Client: Which surface of the target does this binder cover?

Consultant: It covers a sheet face of a bacterial rhodanese-related sulfurtransferase, with exposed aromatic rings, acidic edges and an adjoining loop. The structures and effects on binding discussed here are computed, so treat them as plausible estimates rather than measurements.

Client: The target sequence is: MDILIWLENWFLQNCDNDWEHSYGLRIATLDNPGWSVEISLNETNLEEKEYPKTIIERSNNDWIHCFVEENTFKGYGGPNNLREILEIFKNWASIHA

The starting minibinder, 86 residues long, is: MVRYELLSVVVVYSDGRAELLSLEEFLRDPEVVAVFRRELGDEIVRQIERAGSSEFYSSDGSISSRAIRAPVDEDRRVSFIVRRIQ

Structure prediction before any mutation:
Amino acid sequence: MDILIWLENWFLQNCDNDWEHSYGLRIATLDNPGWSVEISLNETNLEEKEYPKTIIERSNNDWIHCFVEENTFKGYGGPNNLREILEIFKNWASIHA
Amino acid sequence: MVRYELLSVVVVYSDGRAELLSLEEFLRDPEVVAVFRRELGDEIVRQIERAGSSEFYSSDGSISSRAIRAPVDEDRRVSFIVRRIQ
């Protein structure tokens, strides 16, 4: 399944006419360049689950830092790492599906 | 003044180990703090130290959101994620 379709479906699964008014996800750029991905876990099945952090360092422009803090999955990375960050989230979420 | 938040501090060692530092762990590591001071200045470091808080203000609004990535010493590199929140 395409990662964007998967993410859309995950988002929709959490929508109940209440959750999406307070929570959601943000994908934004870092001016390095790079990517910032922040996904609210509040009131999802992931809120209580542990996430072992993922730190990958390949080069100055190819790196990924993913961790959970304040009920939020936080993924940061280089300019070509957006898909990989989203795949990391998907794999974790799929374990606990 | 522009408001920012320090979202994370990650230290990566030459052997591939990585640590996600708490704010307290960051502030207790003078070599990592020195990198942050070099990149963002003394006043920002003082704000964080005095308040014990990841939020800070800067007159330099040219940074939107950024990973500040730099060597610490021969064995370590650091990444600071800062986000403009105002």

What does Val10Arg/Ile81Met do to it?

Consultant: It is predicted to be severely damaging. Binder Val10 starts against target His65, and binder Ile81 against target Tyr76. The mutant cannot be placed reliably, so there are no new contacts to interpret. A long, charged arginine may fit poorly there, but either edit could be responsible.

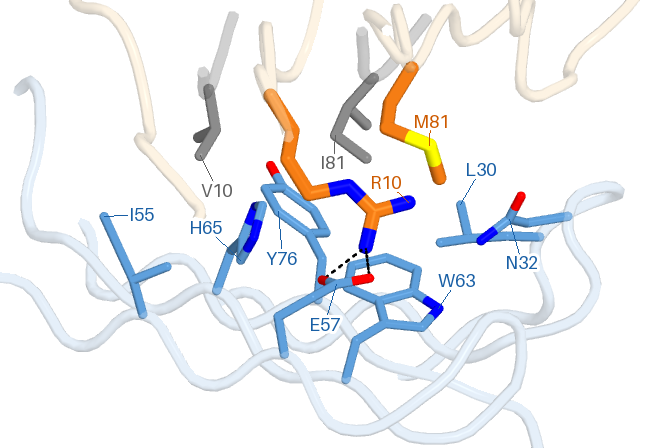
Val10Arg/Ile81Met near target His65 and Tyr76, with old side chains gray, new ones orange and target residues blue. Dashes in these pictures mark polar contacts in a single prediction; the text counts only contacts that most of the models share.

Client: What about Arg69Trp/Ile81Leu?

Consultant: Predicted affinity falls below that of the start. Binder Arg69 forms a salt bridge with target Glu57, which tryptophan touches without pairing charges. Leucine reaches target Leu30, Trp63 and Tyr76, but the binder shifts and its loop loses hydrogen bonds to target Asp31.

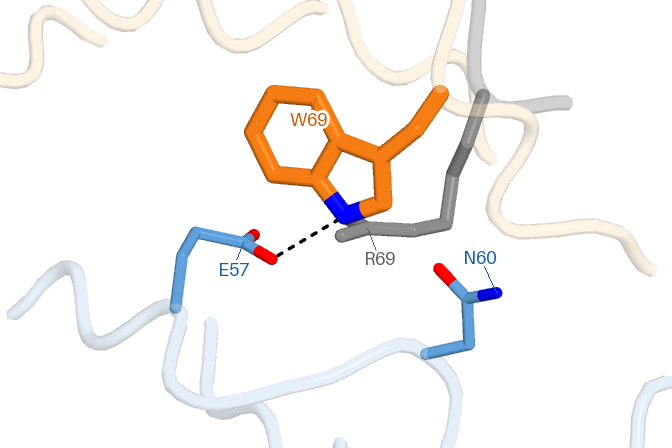
Arg69Trp near target Glu57 and Asn60, with the old binder laid onto the new pose.

Client: How does Leu7Tyr/Arg66Gln compare?

Consultant: It ranks lower than the start. Binder Leu7 rests on target Tyr76, whereas tyrosine only grazes that area. Neutral glutamine gives up the salt bridge to target Asp31, so neither new side chain finds a firm partner.

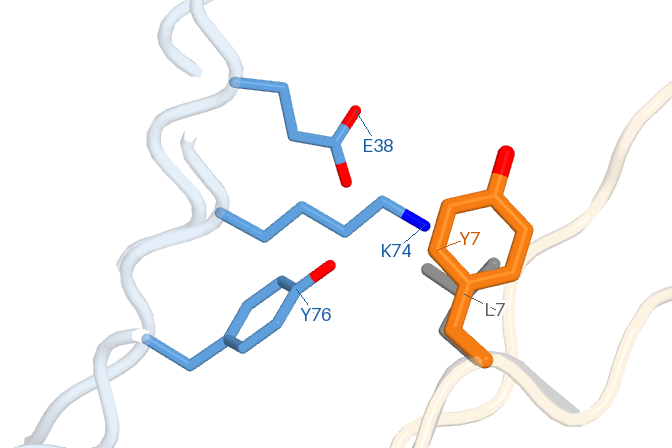
Leu7Tyr beside target Glu38, Lys74 and Tyr76.

Client: And Ser8Phe/Arg77Pro?

Consultant: That is expected to hurt badly. Binder Ser8 lies against target Phe67, while binder Arg77 has no lasting target contact. No dependable arrangement emerges for the mutant. Phenylalanine might crowd the interface, or proline, lacking a backbone hydrogen bond donor, might disrupt the binder's fifth strand.

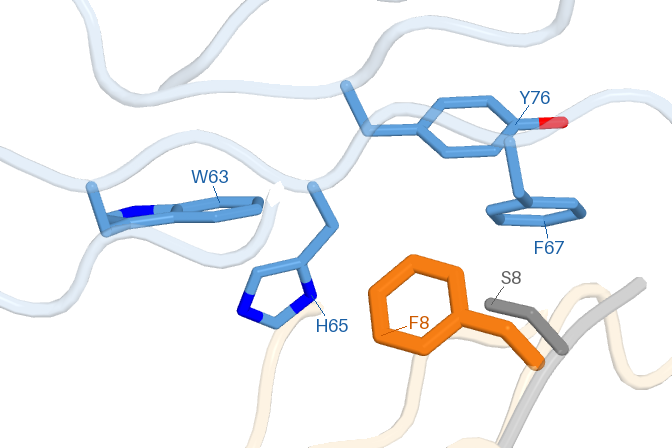
Ser8Phe among target Trp63, His65, Phe67 and Tyr76.

Client: What happens with Arg69Leu/Ile81Thr?

Consultant: The pair is predicted to be damaging. Leucine loses the arginine's contacts with target Glu57 and Trp63, and threonine meets target Trp63 instead of Tyr76. The binder shifts again, losing backbone hydrogen bonds with target Asp31.

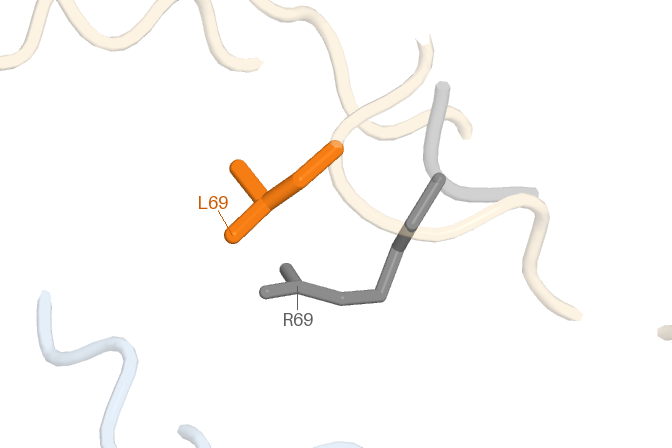
Arg69Leu with the old binder laid onto the new pose and no target residue near enough to draw.

Client: Where does Leu7Ser/Ser64Arg rank?

Consultant: It ranks higher than the start and becomes the best design so far, with both edits carried forward. Serine gives up leucine's packing against target Tyr76. Arginine lies against target Asp31 in place of the old hydrogen bonds, while binder Arg66 loses its salt bridge there. Positive charge plausibly suits this acidic loop, though the edits cannot be separated.

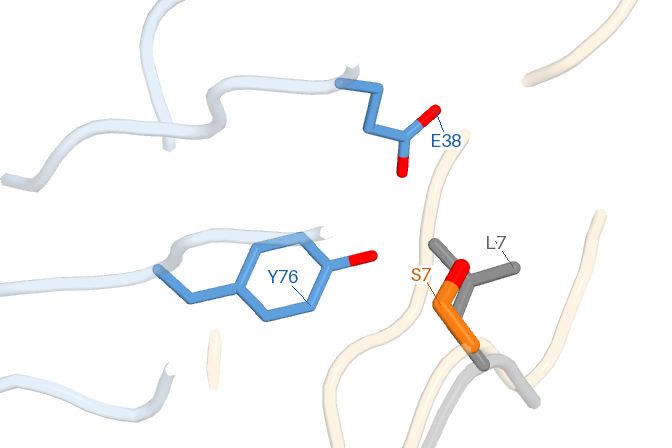
Leu7Ser beside target Glu38 and Tyr76.

Client: From there, what does Val10Ser/Arg64Asn do?

Consultant: Predicted affinity falls sharply. Binder Val10 sits against target Ile55 and His65, but serine hardly reaches the histidine. Asparagine stays on target Asp31 and adds a backbone hydrogen bond. Lost hydrophobic packing, lost charge or both may account for the drop.

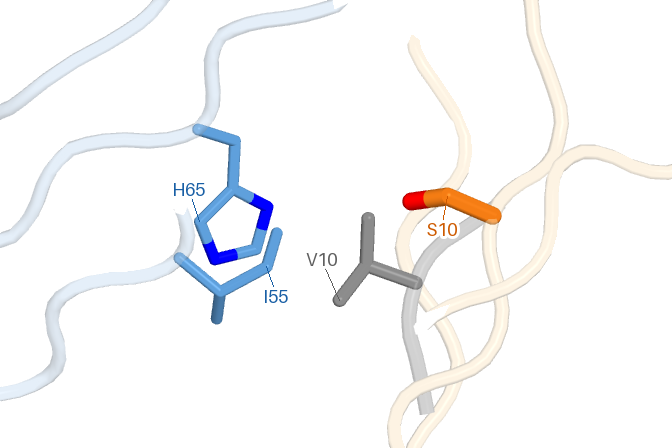
Val10Ser next to target Ile55 and His65.

Client: How about Arg64His/Arg66Trp?

Consultant: This mutant is expected to hurt. Histidine loosens the contact with target Asp31, and tryptophan, like the arginine it replaces, only skims target Leu30, Asp31 and Asn32. Removing two positive charges probably reduces attraction to that loop.

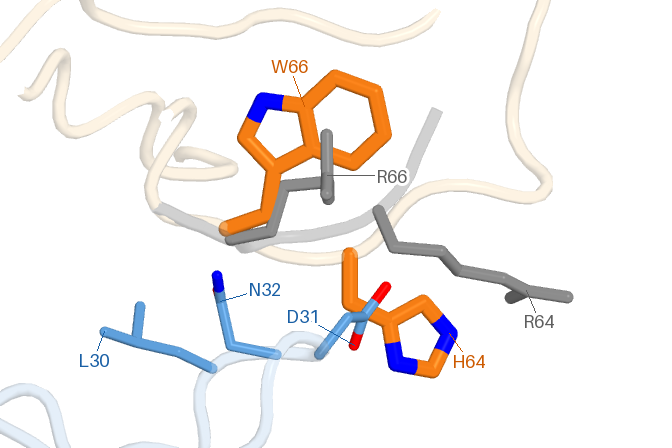
Arg64His/Arg66Trp by target Leu30, Asp31 and Asn32.

Client: What is predicted for Arg69Phe/Ser79Arg?

Consultant: It ranks lower than the best design so far. Phenylalanine leaves target Glu57 and Trp63 for Asn60. Binder position 79, previously scarcely engaged, takes over the salt bridge and meets target Trp63 and His65. Relocating the charge apparently does not substitute for the original arrangement.

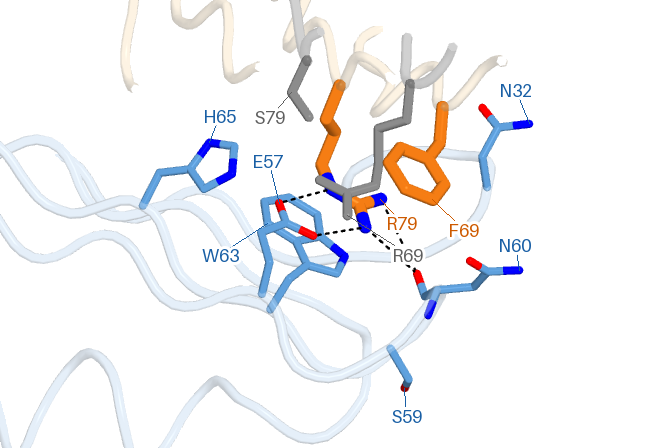
Arg69Phe/Ser79Arg around target Glu57, Asn60, Trp63 and His65.

Client: And Ala67Leu alone?

Consultant: Predicted affinity falls. Binder Ala67 touches target Trp63 and makes a backbone hydrogen bond to target Asn32. Leucine keeps both and adds contacts with target Leu30 and Asp31, while binder Arg64 comes off that aspartate. The extra bulk may disturb how the binder sits against the loop.

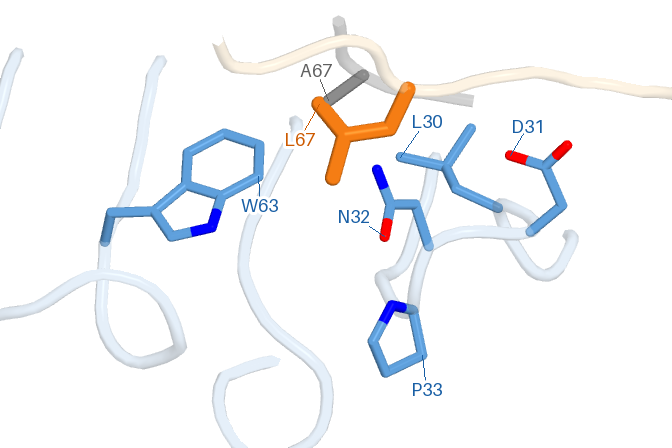
Ala67Leu among target Leu30, Asp31, Asn32 and Trp63.

Client: What does Leu20Val/Ser79Thr bring?

Consultant: It is predicted to be advantageous, and both edits join the best design so far. Valine keeps leucine's contact with target Phe67, while threonine settles against target Trp63 and His65, where serine made little contact. Binder Arg66 regains its salt bridge to target Asp31. Both new residues are beta-branched and favor strands, which may contribute.

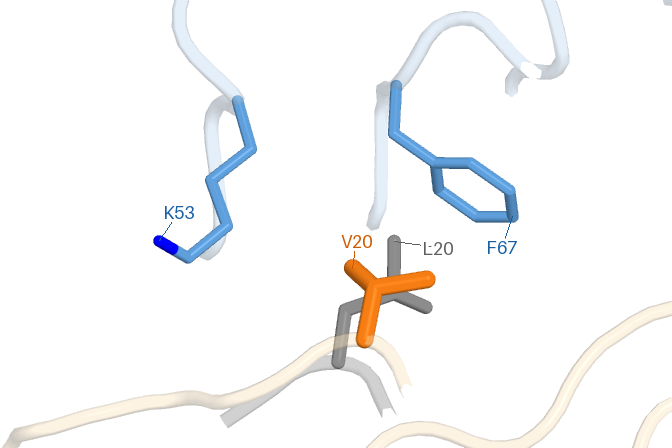
Leu20Val near target Lys53 and Phe67.

Client: How does Ser8Met/Val12Leu fare on that background?

Consultant: It ranks far lower. Binder Ser8 now touches target Tyr76, and methionine spreads across target His65 and Phe67 as well. Leucine retains valine's contact with target Glu57. No obvious loss at either site explains the result, although methionine might wedge the surfaces apart.

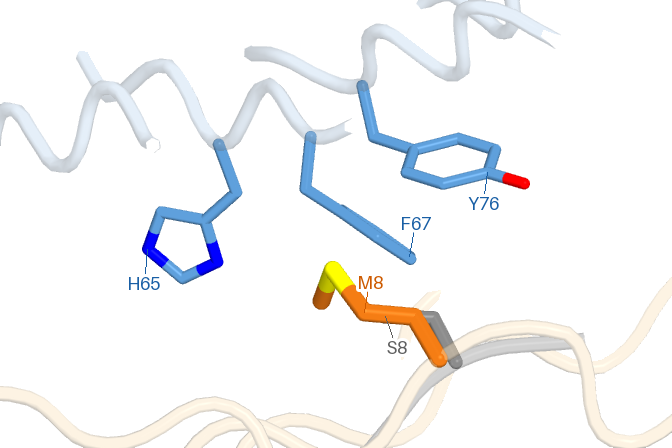
Ser8Met with target His65, Phe67 and Tyr76.

Client: What about Val12Tyr?

Consultant: It is predicted to be tolerated, with no real gain, so valine stays. Tyrosine keeps the contact with target Glu57 and adds target Ile55. Meanwhile, the salt bridge to target Asp31 passes from binder Arg66 to Arg64. Position 12 seems to have room to spare.

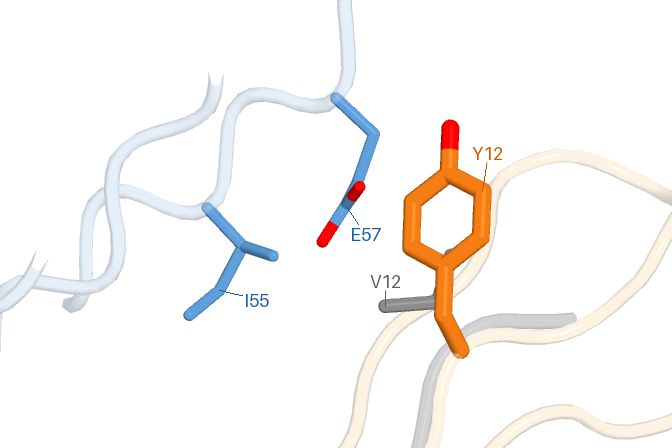
Val12Tyr alongside target Ile55 and Glu57.

Client: And Ala67His/Ile81Met?

Consultant: The combination is expected to hurt greatly. Histidine preserves alanine's contacts and presses against target Asn32, while methionine adds target Leu30 to the Tyr76 contact. Binder Thr79, however, loses target Trp63. Crowding at binder position 67 would agree with the leucine result, but methionine may share the blame.

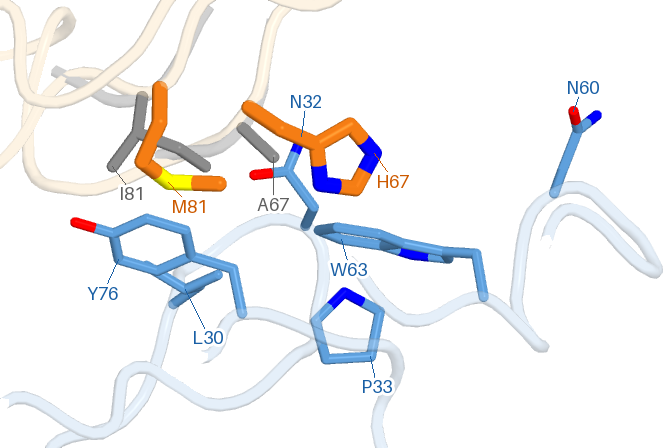
Ala67His/Ile81Met near target Leu30, Asn32, Trp63 and Tyr76.

Client: What follows from Val10Asn/Ile63His?

Consultant: Predicted affinity falls steeply. Asparagine exchanges valine's packing against target His65 for a hydrogen bond. Binder position 63 only brushes target Asp31 with either side chain. As with serine, a polar group seems a poor replacement for valine, though the second edit clouds that inference.

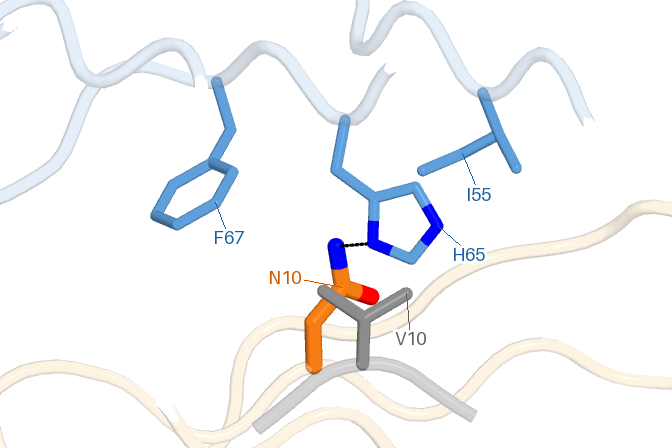
Val10Asn among target Ile55, His65 and Phe67.

Client: How does Ser8Ala do?

Consultant: It ranks about level with the best design so far and is not kept. Alanine maintains the contact with target Tyr76 and adds target Phe67. The serine hydroxyl therefore appears dispensable.

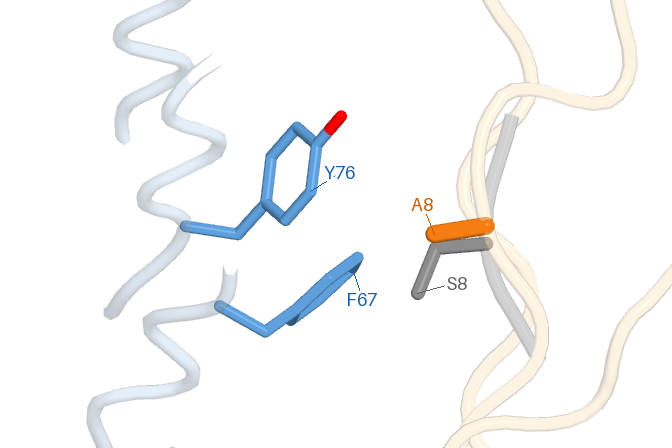
Ser8Ala beside target Phe67 and Tyr76.

Client: And Ser8Leu/Arg83Lys?

Consultant: This mutant is predicted to be very damaging. Leucine contacts target Phe67 as well as Tyr76, and lysine trades an uneasy position beside target Arg26 for a salt bridge with target Glu38. Yet binder Val10 loses target His65, and binder Thr79 loses target Trp63, suggesting that leucine props the sheets apart.

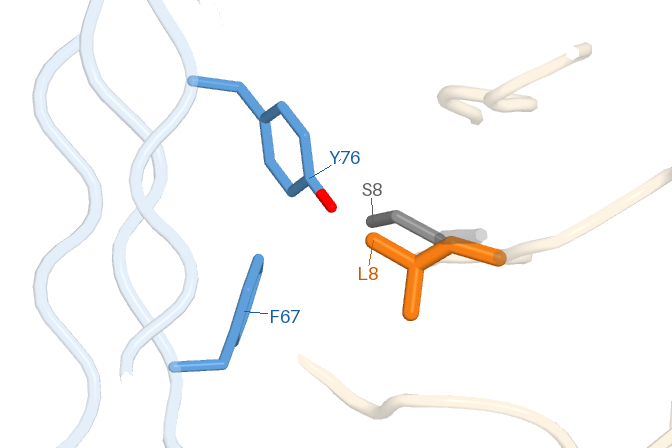
Ser8Leu beside target Phe67 and Tyr76.

Client: What about Ser8Gly?

Consultant: It is expected to help, and is carried into the best design so far. Glycine gives up the contact with target Tyr76 and scarcely meets target Phe67. Elsewhere, binder Val20 gains target Lys53, and binder Arg64 replaces Arg66 against target Asp31. Removing the side chain may let the strand sit more comfortably over the rings.

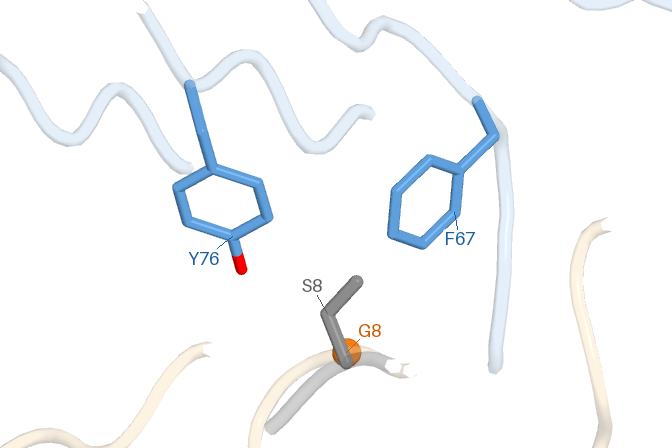
Ser8Gly beside target Phe67 and Tyr76.

Client: How does Ala18Ser/Arg69Lys compare?

Consultant: Predicted affinity is essentially unchanged, and neither edit is retained. Serine touches target Ile55 as alanine does. Lysine preserves the salt bridge with target Glu57 and the contact with target Trp63, although binder Thr79 loses that ring. Either long, positive side chain seems to serve.

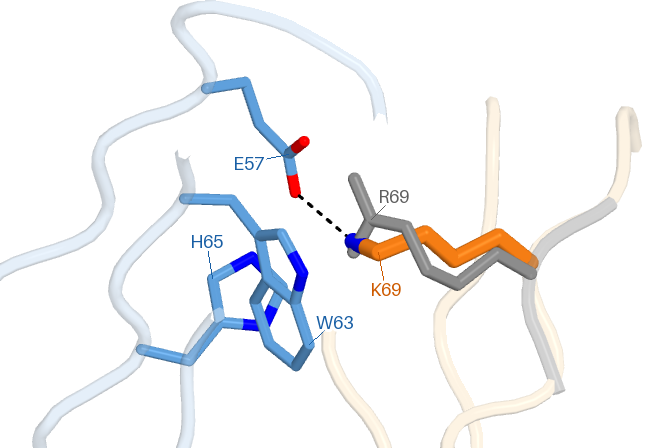
Arg69Lys near target Glu57, Trp63 and His65.

Client: Which design is best overall?

Consultant: The one carrying Leu7Ser/Ser8Gly/Leu20Val/Ser64Arg/Ser79Thr ranks far higher than the start and has a confidently predicted interface.

Its sequence is: MVRYELSGVVVVYSDGRAEVLSLEEFLRDPEVVAVFRRELGDEIVRQIERAGSSEFYSSDGSIRSRAIRAPVDEDRRVTFIVRRIQ

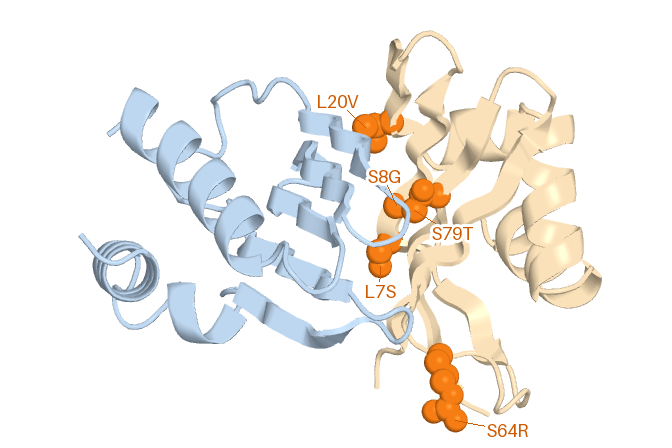
The whole final complex, with the target pale blue, the binder pale orange and side chains that differ from the start as orange spheres.

Client: So what does this target want from a binder?

Consultant: The predictions favor compact side chains over its aromatic face. Binder Val10 covers target Ile55, His65 and Phe67, with binder Ala18 and Val20 alongside. Binder Thr79 meets target Trp63 and His65, and binder Ile81 meets target Tyr76. Single edits give the clearest evidence: glycine is preferred at binder position 8, and alanine over leucine at 67.

Around the edges, they favor positive charge, with arginine or lysine at binder position 69 for target Glu57, binder Arg64 for target Asp31, and binder Arg83 for target Glu38. Backbone hydrogen bonds link binder Ser7, Ser65 and Ala67 to target Lys74, Asp31 and Asn32, respectively.

They disfavor bulk at binder positions 8 and 67, polar or charged residues at 10, and loss of positive charge at 64 or 69, although much of that evidence comes from paired edits. On this surface, a larger side chain that touches more of the target often comes with lower predicted affinity.